Biochemist: The target is a DUF4160 domain-containing protein from Bacteroidota.

Target sequence: MPKLAIYKTLVFFLYAYDLSERMHVHVSNTKSRKGKSAKIWLDTLEVFEQGSLTSKEINTEVKLLEKYGPQIAKRITEFATEGKINVLHLS

Starting antibody Fv, numbered sequentially along each chain: VH: QVQLVESGGGLVKPGGSLRLSCAASGFTFSGYNMTWIRQAPGQGLEWVSYISANGNSIYYADSVKGRFTISRDNAKNSLFLQMNSLRVEDTAVYYCARFGVMWEIEVWGQGTTVTVSS VL: DIQMTQSPSSLSASVGDRVTITCRASQSEVDVLNWYQQKPGKAPKLLIYASDLLQSGVPSRFSGSGSGTDFTLTISSLQPEDFATYYCQQYGNPRSLTFGQGTRLEIK

Predicted structure:
């Protein structure tokens, strides 16, 4: 699964089959190895699956996407056309 | 045909209020984030406010915080900007605009003119 | 706050010229940038998004490049309809959506 961005223990990523769907991003917490990822629509920033992430983690993810959404969307597009990703390290 | 049409501009004295409207057509309005952008006479572009598709995320430029309120009515395909406590420096053409999926500003209305003067 | 500085502020050029306009961001977090064209009395029009992607319907003589803090818009062979004001714009940070001050491109 290609990584798009990293913020502390939160990892933003996609699956290749997601490229045929409305643009969204998966988010997981590396501290929770068995947890399900959250899923967030990148155009509206609506969380459509929370997975195993806490409400606090979801709020952090949404705020990061409000700031870095265009940069993450560009990486999705670059992966779809070129098969490569330069992982974005967020702060 | 994708279209945004602003209305509600006019002449107003300092301290007054105006409400701008933007009518959207030709696309599913409720699926798009929206913004207001203004341009003072002879000046560049200035971002004013943002509202998410579902209305739950709203941001303002520092120059308008506390005075302007952005809102939307998705059932009526409409975006609004309530402008209170208007100042001379708020004089501008106000554009309604739609974000694309990569948050580019891909669709602009024609603008509505707001003049704040004594 | 991210500040965007365009260079030059104004430019005179002839039809057929290669024109380059630059935009510099005050912080290195800006790695995705948009370019707009505005003609007098009209709303702006998107030319380039995400630094280097050409908007549908925009002629291929327009191109964008850059990353980090330095970005360029290039017109490879200037046409009469290209005389306008050009703006760069940063996004990806909703609290600091900013435009450059503009570059006015005039016919020589």
């Amino acid at each position: 699964m290609p990584k798009l961005a990293i913020y502390k223990t939160l990892v933003f990523f996609l699956y290749a089959y997601d490229l045929s769907e409305r643009m969204h991003v998966h988010v997981s917490n590396t501290k929770s190895r068995k947890g399900k990822s959250a899923k967030i629509w990148l155009d509206t920033l609506e969380v459509f699956e929370q997975g195993s992430l806490t409400s606090k983690e979801i709020n952090t993810e949404v705020k990061l996407l409000e700031k870095y959404g265009p940069q993450i969307a560009k990486r999705i597009t670059e992966f779809a056309t070129e098969g490569k990703i330069n992982v974005l390290h967020l702060s | 045909q994708v279209q945004l049409v602003e209305s509600g501009g006019g002449l107003v004295k300092p301290g007054g209020s105006l409400r701008l409207s933007c009518a959207a057509s030709g696309f599913t309005f409720s699926g798009y984030n929206m913004t207001w952008i203004r341009q003072a006479p002879g000046q560049g572009l200035e971002w004013v406010s943002y509202i998410s598709a579902n209305g739950n995320s709203i941001y303002y430029a520092d120059s308008v915080k506390g005075r302007f309120t952005i809102s939307r009515d998705n059932a009526k395909n409409s975006l609004f900007l309530q402008m209170n406590s208007l100042r001379v420096e708020d004089t501008a053409v106000y554009y309604c605009a739609r974000f694309g999926v990569m948050w580019e500003i891909e669709v602009w209305g024609q603008g509505t003119t707001v003049t704040v003067s004594s | 706050d991210i500040q965007m500085t365009q260079s030059p502020s104004s430019l005179s050029a002839s039809v057929g010229d290669r024109v380059t306009i630059t935009c510099r961001a005050s912080q290195s977090e800006v790695d995705v940038l948009n370019w707009y064209q505005q003609k007098p009395g009209k709303a702006p029009k998107l030319l380039i998004y995400a630094s280097d992607l050409l908007q549908s319907g925009v002629p291929s003589r327009f191109s964008g490049s850059g990353s980090g803090t330095d970005f360029t818009l290039t017109i490879s062979s200037l046409q009469p309809e290209d005389f306008a004001t050009y703006y760069c714009q940063q996004y990806g940070n909703p609290r600091s959506l900013t435009f450059g001050q503009g570059t006015r491109l005039e016919i020589k």

Every structure and binding effect here is computed, not measured.

What do light-chain Y91L and P94M do in the first round?

Structural biologist: They are predicted to impair binding, so the starting design remains our reference. Light-chain Tyr91 rests on target Pro70, and light-chain Pro94 against target Glu66 and Lys67. The variant cannot be placed reliably, so lost packing is only a possible explanation.

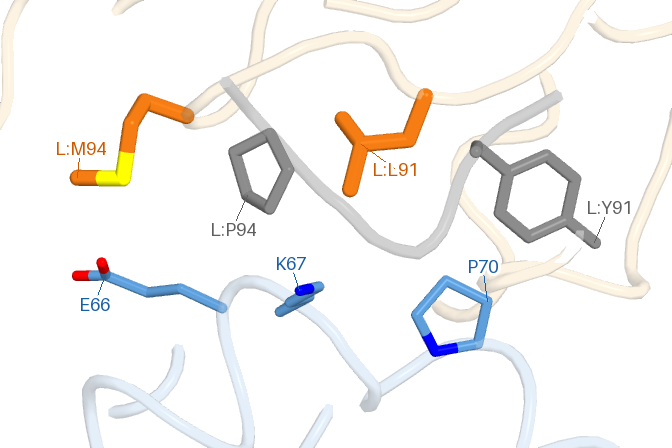
Light-chain Y91L and P94M near target Glu66, Lys67 and Pro70, with old side chains gray, new ones orange and target residues blue. These views use one predicted model apiece and draw its polar contacts as dashes; the discussion ignores those that don't recur across predictions.

Biochemist: What about light-chain Y91N and G92P?

Structural biologist: That variant is less likely to bind, by the model, and its position is uncertain. Asparagine removes the ring facing target Pro70, while proline may constrain the loop where glycine grazes target Lys67.

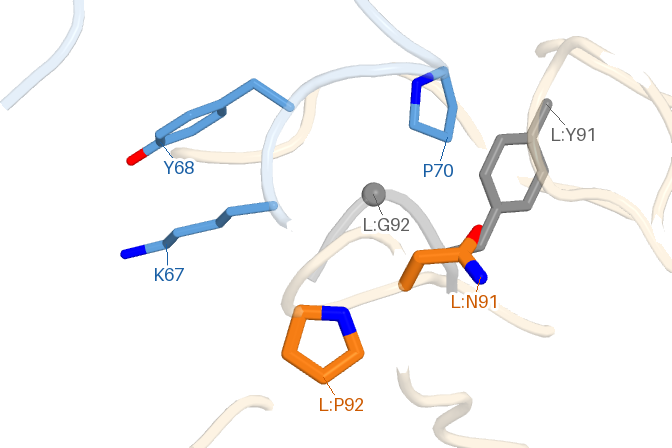
Light-chain Y91N and G92P overlaid on the reference pose, near target Lys67, Tyr68 and Pro70.

Biochemist: And heavy-chain M102F with light-chain V30I?

Structural biologist: The pair is predicted to improve binding and enters the reference. Phenylalanine covers target Ala73 and Lys74 as methionine does, perhaps fitting the helix more firmly, and isoleucine just reaches target Gln71. Light-chain Tyr91 gains a hydrogen bond to the backbone of target Lys67, though light-chain Asp31 loses its salt bridge to target Arg75. Neither edit can take sole credit.

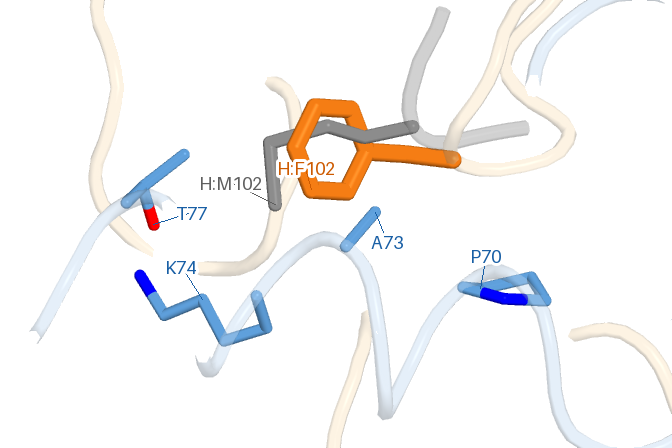
Heavy-chain M102F beside target Pro70, Ala73, Lys74 and Thr77.

Biochemist: How does heavy-chain W103F fare with light-chain L53I and P94V?

Structural biologist: Together they are predicted to impair binding and are dropped. Phenylalanine meets target Pro70 as tryptophan does, isoleucine brushes target Thr77, and valine finds no lasting partner. These contacts do not explain the decline.

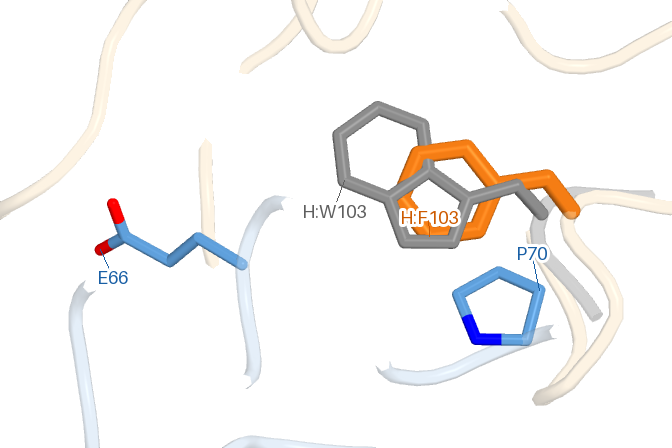
Heavy-chain W103F beside target Glu66 and Pro70.

Biochemist: What comes of heavy-chain F102S and light-chain I30Y?

Structural biologist: By the model, this design is far less likely to bind, so the reference stands. There is no dependable structure, but small, polar serine probably cannot replace the ring over target Ala73 and Lys74. Tyrosine also adds bulk near target Gln71.

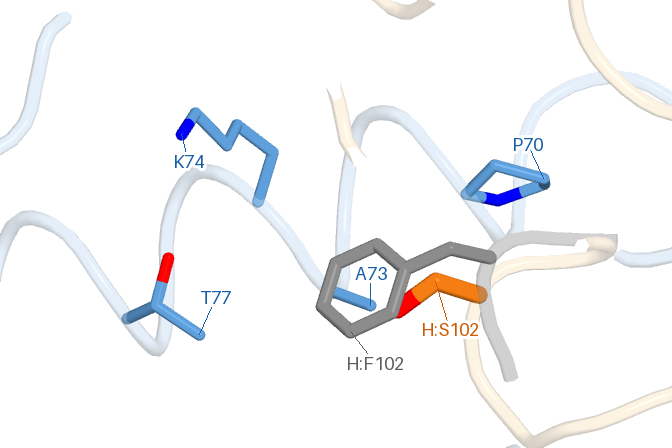
Heavy-chain F102S overlaid on the reference pose, near target Ala73 and Lys74.

Biochemist: And heavy-chain F102I with light-chain A50W?

Structural biologist: They are predicted to impair binding severely, and neither is kept. In the reference, the backbone of light-chain Ala50 hydrogen-bonds to target Lys74. Tryptophan might crowd that spot, and branched isoleucine might fit the helix less well than a flat ring, but the variant's placement is unresolved.

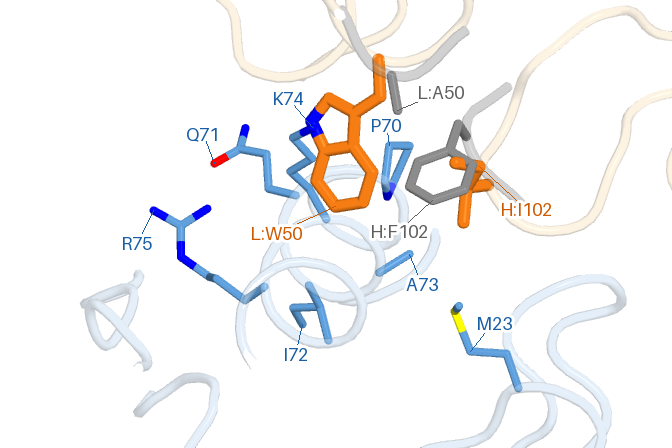
Heavy-chain F102I and light-chain A50W overlaid on the reference pose, near target Pro70, Ala73 and Lys74.

Biochemist: What happens with heavy-chain Y59W and F102Y plus light-chain Y91I?

Structural biologist: Binding becomes far less likely, by the model, and the reference holds. Isoleucine lacks the hydroxyl that light-chain Tyr91 offers the backbone of target Lys67. The heavy-chain edits add bulk near target Glu66 and a polar group near target Ala73. Without a trustworthy pose, any of them could be responsible.

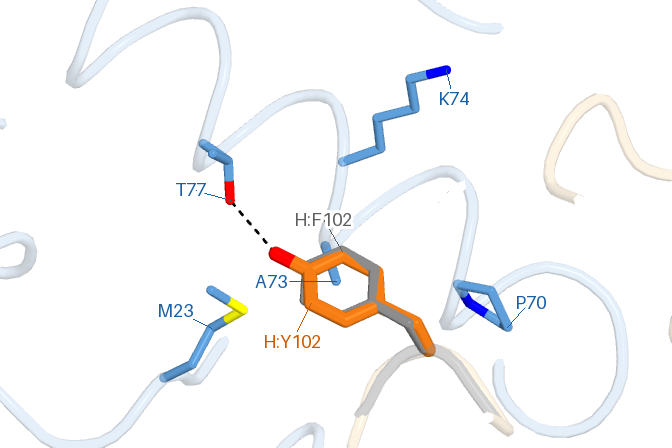
Heavy-chain F102Y near target Met23, Ala73 and Lys74.

Biochemist: How about light-chain V32L, G92E and N93S?

Structural biologist: This set is predicted to improve binding, and all three join the reference. Leucine keeps valine's contacts with target Pro70 and Gln71 and extends to Lys74, against which light-chain Ala50 and Leu53 now also settle. Better enclosure of that lysine's hydrocarbon stem may help. The other two positions make no stable contact before or after, though indirect effects are possible.

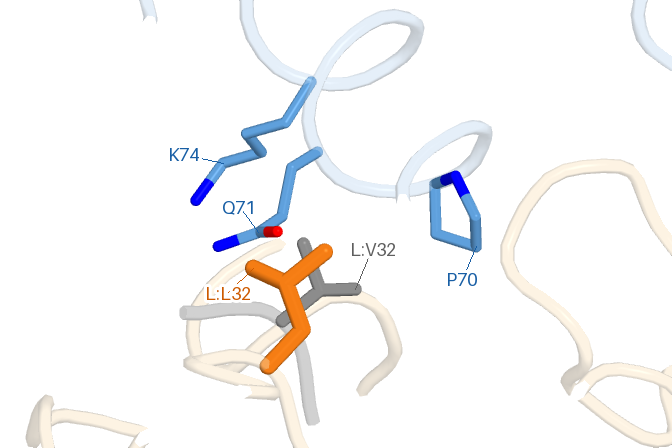
Light-chain V32L beside target Pro70, Gln71 and Lys74.

Biochemist: What do light-chain L53I and Y91M do?

Structural biologist: They are predicted to impair binding sharply and are discarded. Methionine loses tyrosine's hydrogen bond to target Lys67 and only skims target Pro70. Isoleucine hardly reaches target Lys74, and light-chain Ala50 stops packing there too, suggesting that both patches loosen.

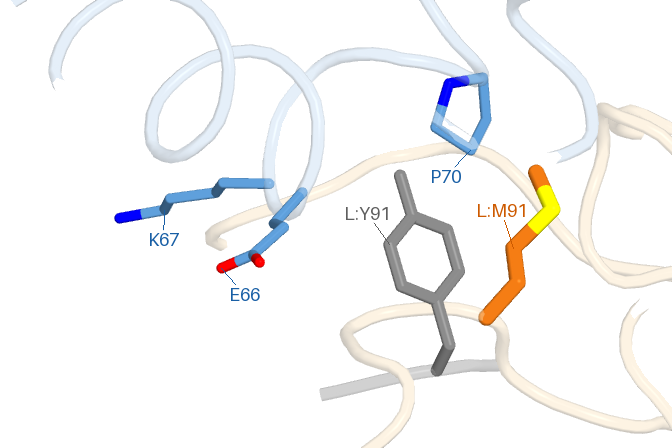
Light-chain Y91M near target Glu66, Lys67 and Pro70.

Biochemist: And a round with heavy-chain N54S and E106D?

Structural biologist: Predicted binding is essentially unchanged, so the reference stays. Neither position touches the target consistently before or after, which may be why these mild polar swaps matter little.

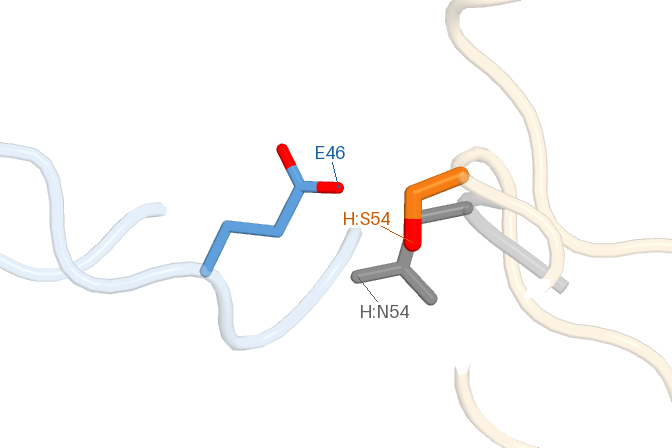
Heavy-chain N54S near target Glu46.

Biochemist: What if light-chain Y91M comes with P94V?

Structural biologist: The result is less likely to bind, by the model, and is set aside. Valine lies against target Glu66 and forms a backbone-to-backbone hydrogen bond with it, where proline makes only glancing contact. Methionine, however, gives up tyrosine's hold on target Lys67 and Pro70, which may outweigh that gain.

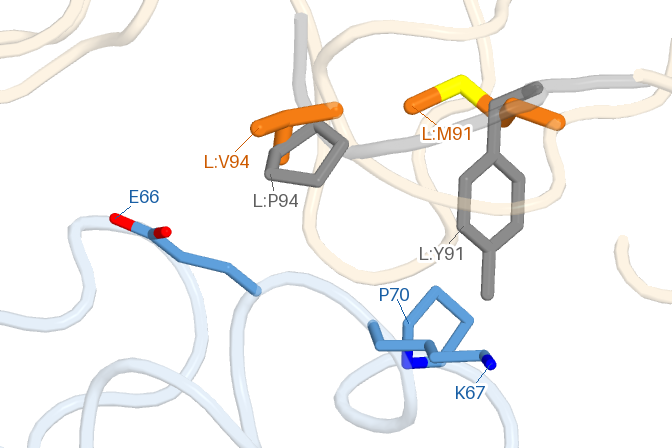
Light-chain Y91M and P94V near target Glu66, Lys67 and Pro70.

Biochemist: How do heavy-chain W103F and light-chain D31N compare with the reference?

Structural biologist: They are predicted to impair binding and are not retained. Asparagine hydrogen-bonds to target Gln71, which aspartate only brushes, but phenylalanine makes less contact with target Pro70 than tryptophan does. Light-chain Tyr91 also shifts its hydrogen bond from the backbone of target Lys67 to that of Glu66, so the helix may sit differently.

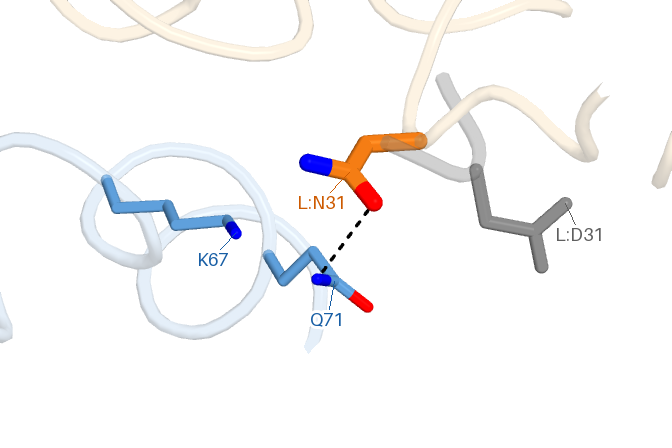
Light-chain D31N beside target Lys67 and Gln71.

Biochemist: And heavy-chain F102I with light-chain E29H and Y91F?

Structural biologist: By the model, that design is much less likely to bind, leaving the reference in place. No reliable complex emerges. Chemically, the edits remove the ring on target Ala73 and Lys74, the negative charge paired with target Lys67, and the hydroxyl bonded to that residue's backbone. Each loss could contribute.

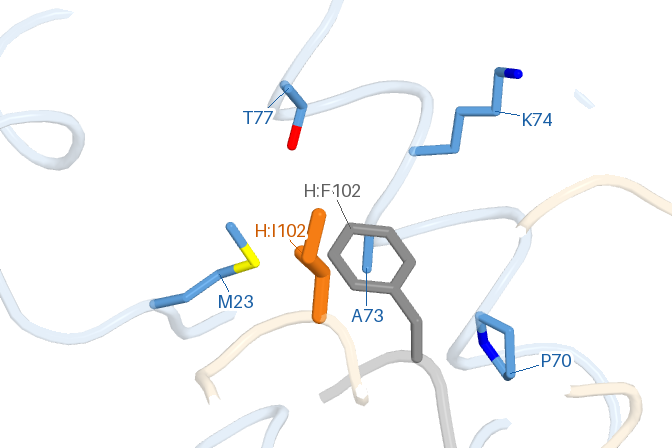
Heavy-chain F102I near target Pro70, Ala73 and Lys74.

Biochemist: What about heavy-chain N33T and light-chain D52N?

Structural biologist: These are predicted to impair binding, so neither carries forward. Threonine loses asparagine's hydrogen bond to the backbone of target Asp43, perhaps for lack of reach. Neutralizing light-chain Asp52 removes its salt bridge to target Lys74, and light-chain Ala50 and Leu53 lose their packing there.

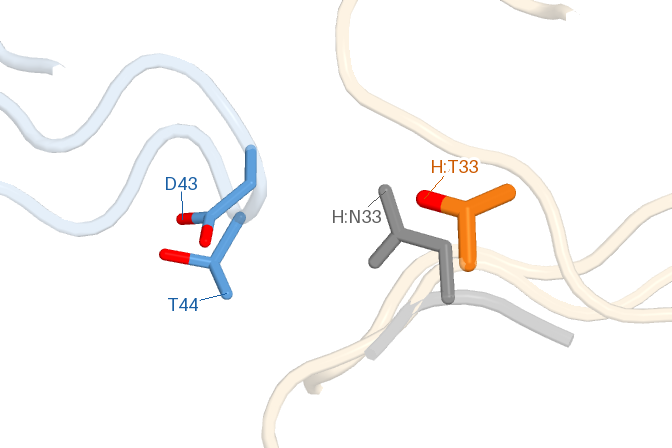
Heavy-chain N33T beside target Asp43 and Thr44.

Biochemist: What does heavy-chain W103F do with light-chain P94V?

Structural biologist: This design is more likely to bind, by the model, and becomes the reference. Phenylalanine keeps target Pro70 and adds Glu66 and Lys67, while valine again packs and bonds backbone-to-backbone with target Glu66. Heavy-chain Tyr59 gains a hydrogen bond to target Lys63, although light-chain Tyr91 loses its bond to target Lys67. Both edits also appear in the unfavorable fourth round, alongside light-chain L53I on an earlier reference, so their value seems to depend on context.

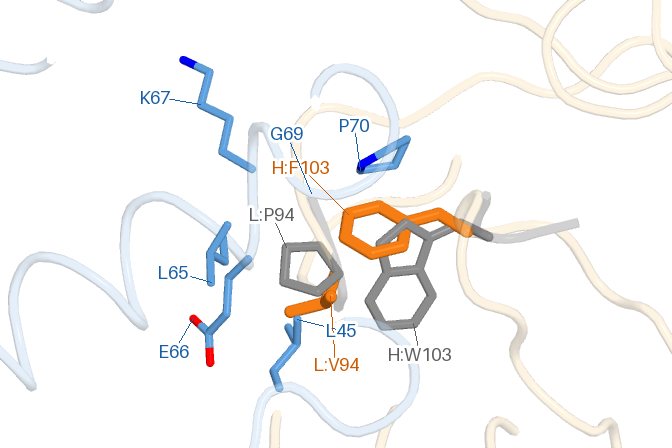
Heavy-chain W103F and light-chain P94V near target Glu66, Lys67 and Pro70.

Biochemist: How about light-chain I30V, L53I and Y91L?

Structural biologist: They are predicted to impair binding greatly, and the reference holds. The shorter valine loses contact with target Lys67, and leucine only grazes target Pro70, where tyrosine sits snugly. Light-chain Ile53 still meets target Lys74, so the other two edits offer the more visible explanation.

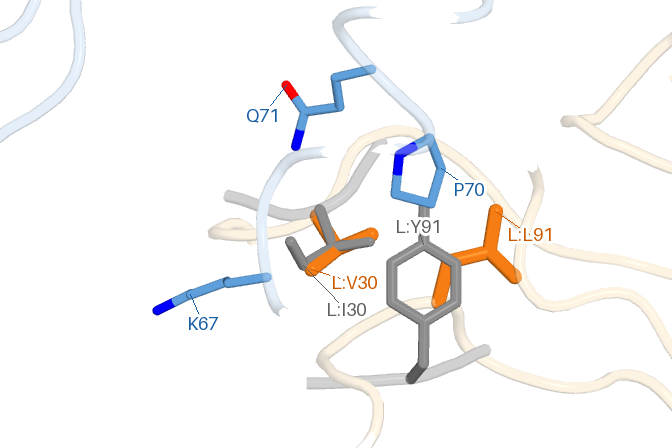
Light-chain I30V and Y91L near target Lys67, Pro70 and Gln71.

Biochemist: And heavy-chain Y59T with light-chain V94K?

Structural biologist: The model makes this variant far less likely to bind, and it is dropped. Threonine loses tyrosine's hydrogen bonds to target Lys63 and Glu66. Lysine might seem a natural partner for that glutamate, yet it makes no lasting contact and forfeits valine's. Heavy-chain Phe103 also loses target Glu66 and Lys67, suggesting that this side of the interface opens.

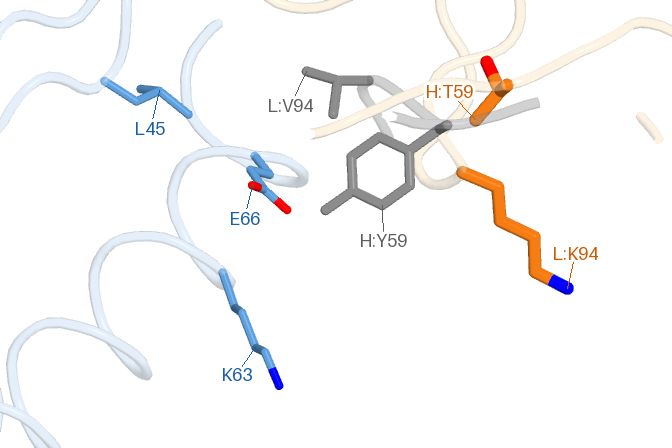
Heavy-chain Y59T and light-chain V94K near target Leu45, Lys63 and Glu66.

Biochemist: Which design comes out best overall?

Structural biologist: The reference from round fifteen, with heavy-chain M102F and W103F and light-chain V30I, V32L, G92E, N93S and P94V. By the model, it is far more likely to bind than the start, and its interface is confidently predicted.

Its sequence: VH: QVQLVESGGGLVKPGGSLRLSCAASGFTFSGYNMTWIRQAPGQGLEWVSYISANGNSIYYADSVKGRFTISRDNAKNSLFLQMNSLRVEDTAVYYCARFGVFFEIEVWGQGTTVTVSS VL: DIQMTQSPSSLSASVGDRVTITCRASQSEIDLLNWYQQKPGKAPKLLIYASDLLQSGVPSRFSGSGSGTDFTLTISSLQPEDFATYYCQQYESVRSLTFGQGTRLEIK

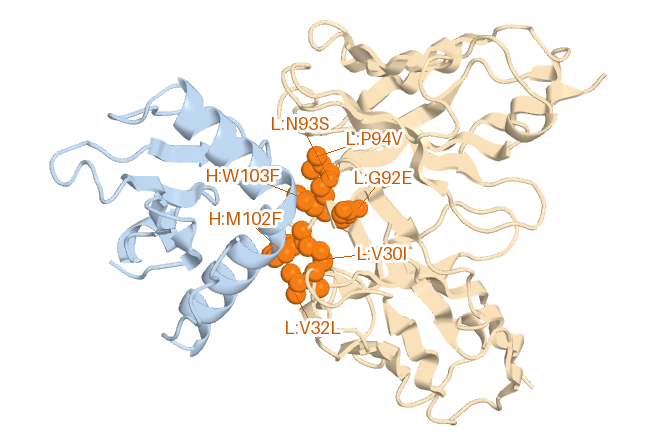
The whole final complex, with the target pale blue, the binder pale orange and side chains that differ from the start as orange spheres.

Biochemist: So what does this target want from a binder?

Structural biologist: The predictions favor aromatic and aliphatic packing along the target's helical surface from Glu66 to Lys74. Heavy-chain Phe102 and Phe103 and light-chain Tyr91 and Leu32 surround target Pro70. Light-chain Ile30 and Val94 cover target Lys67 and Glu66, while light-chain Ala50 and Leu53 flank target Lys74.

They also favor polar partners around that patch: acidic light-chain Glu29 and Asp52 for target Lys67 and Lys74, heavy-chain Tyr59 for target Lys63 and Glu66, and heavy-chain Asn33 for the backbone of target Asp43.

They disfavor designs that replace light-chain Tyr91 or heavy-chain Phe102, remove those acids, shorten heavy-chain Tyr59, or carry light-chain Trp50, Ile53 or Lys94. Because every round combines edits, these preferences for individual positions remain inferences.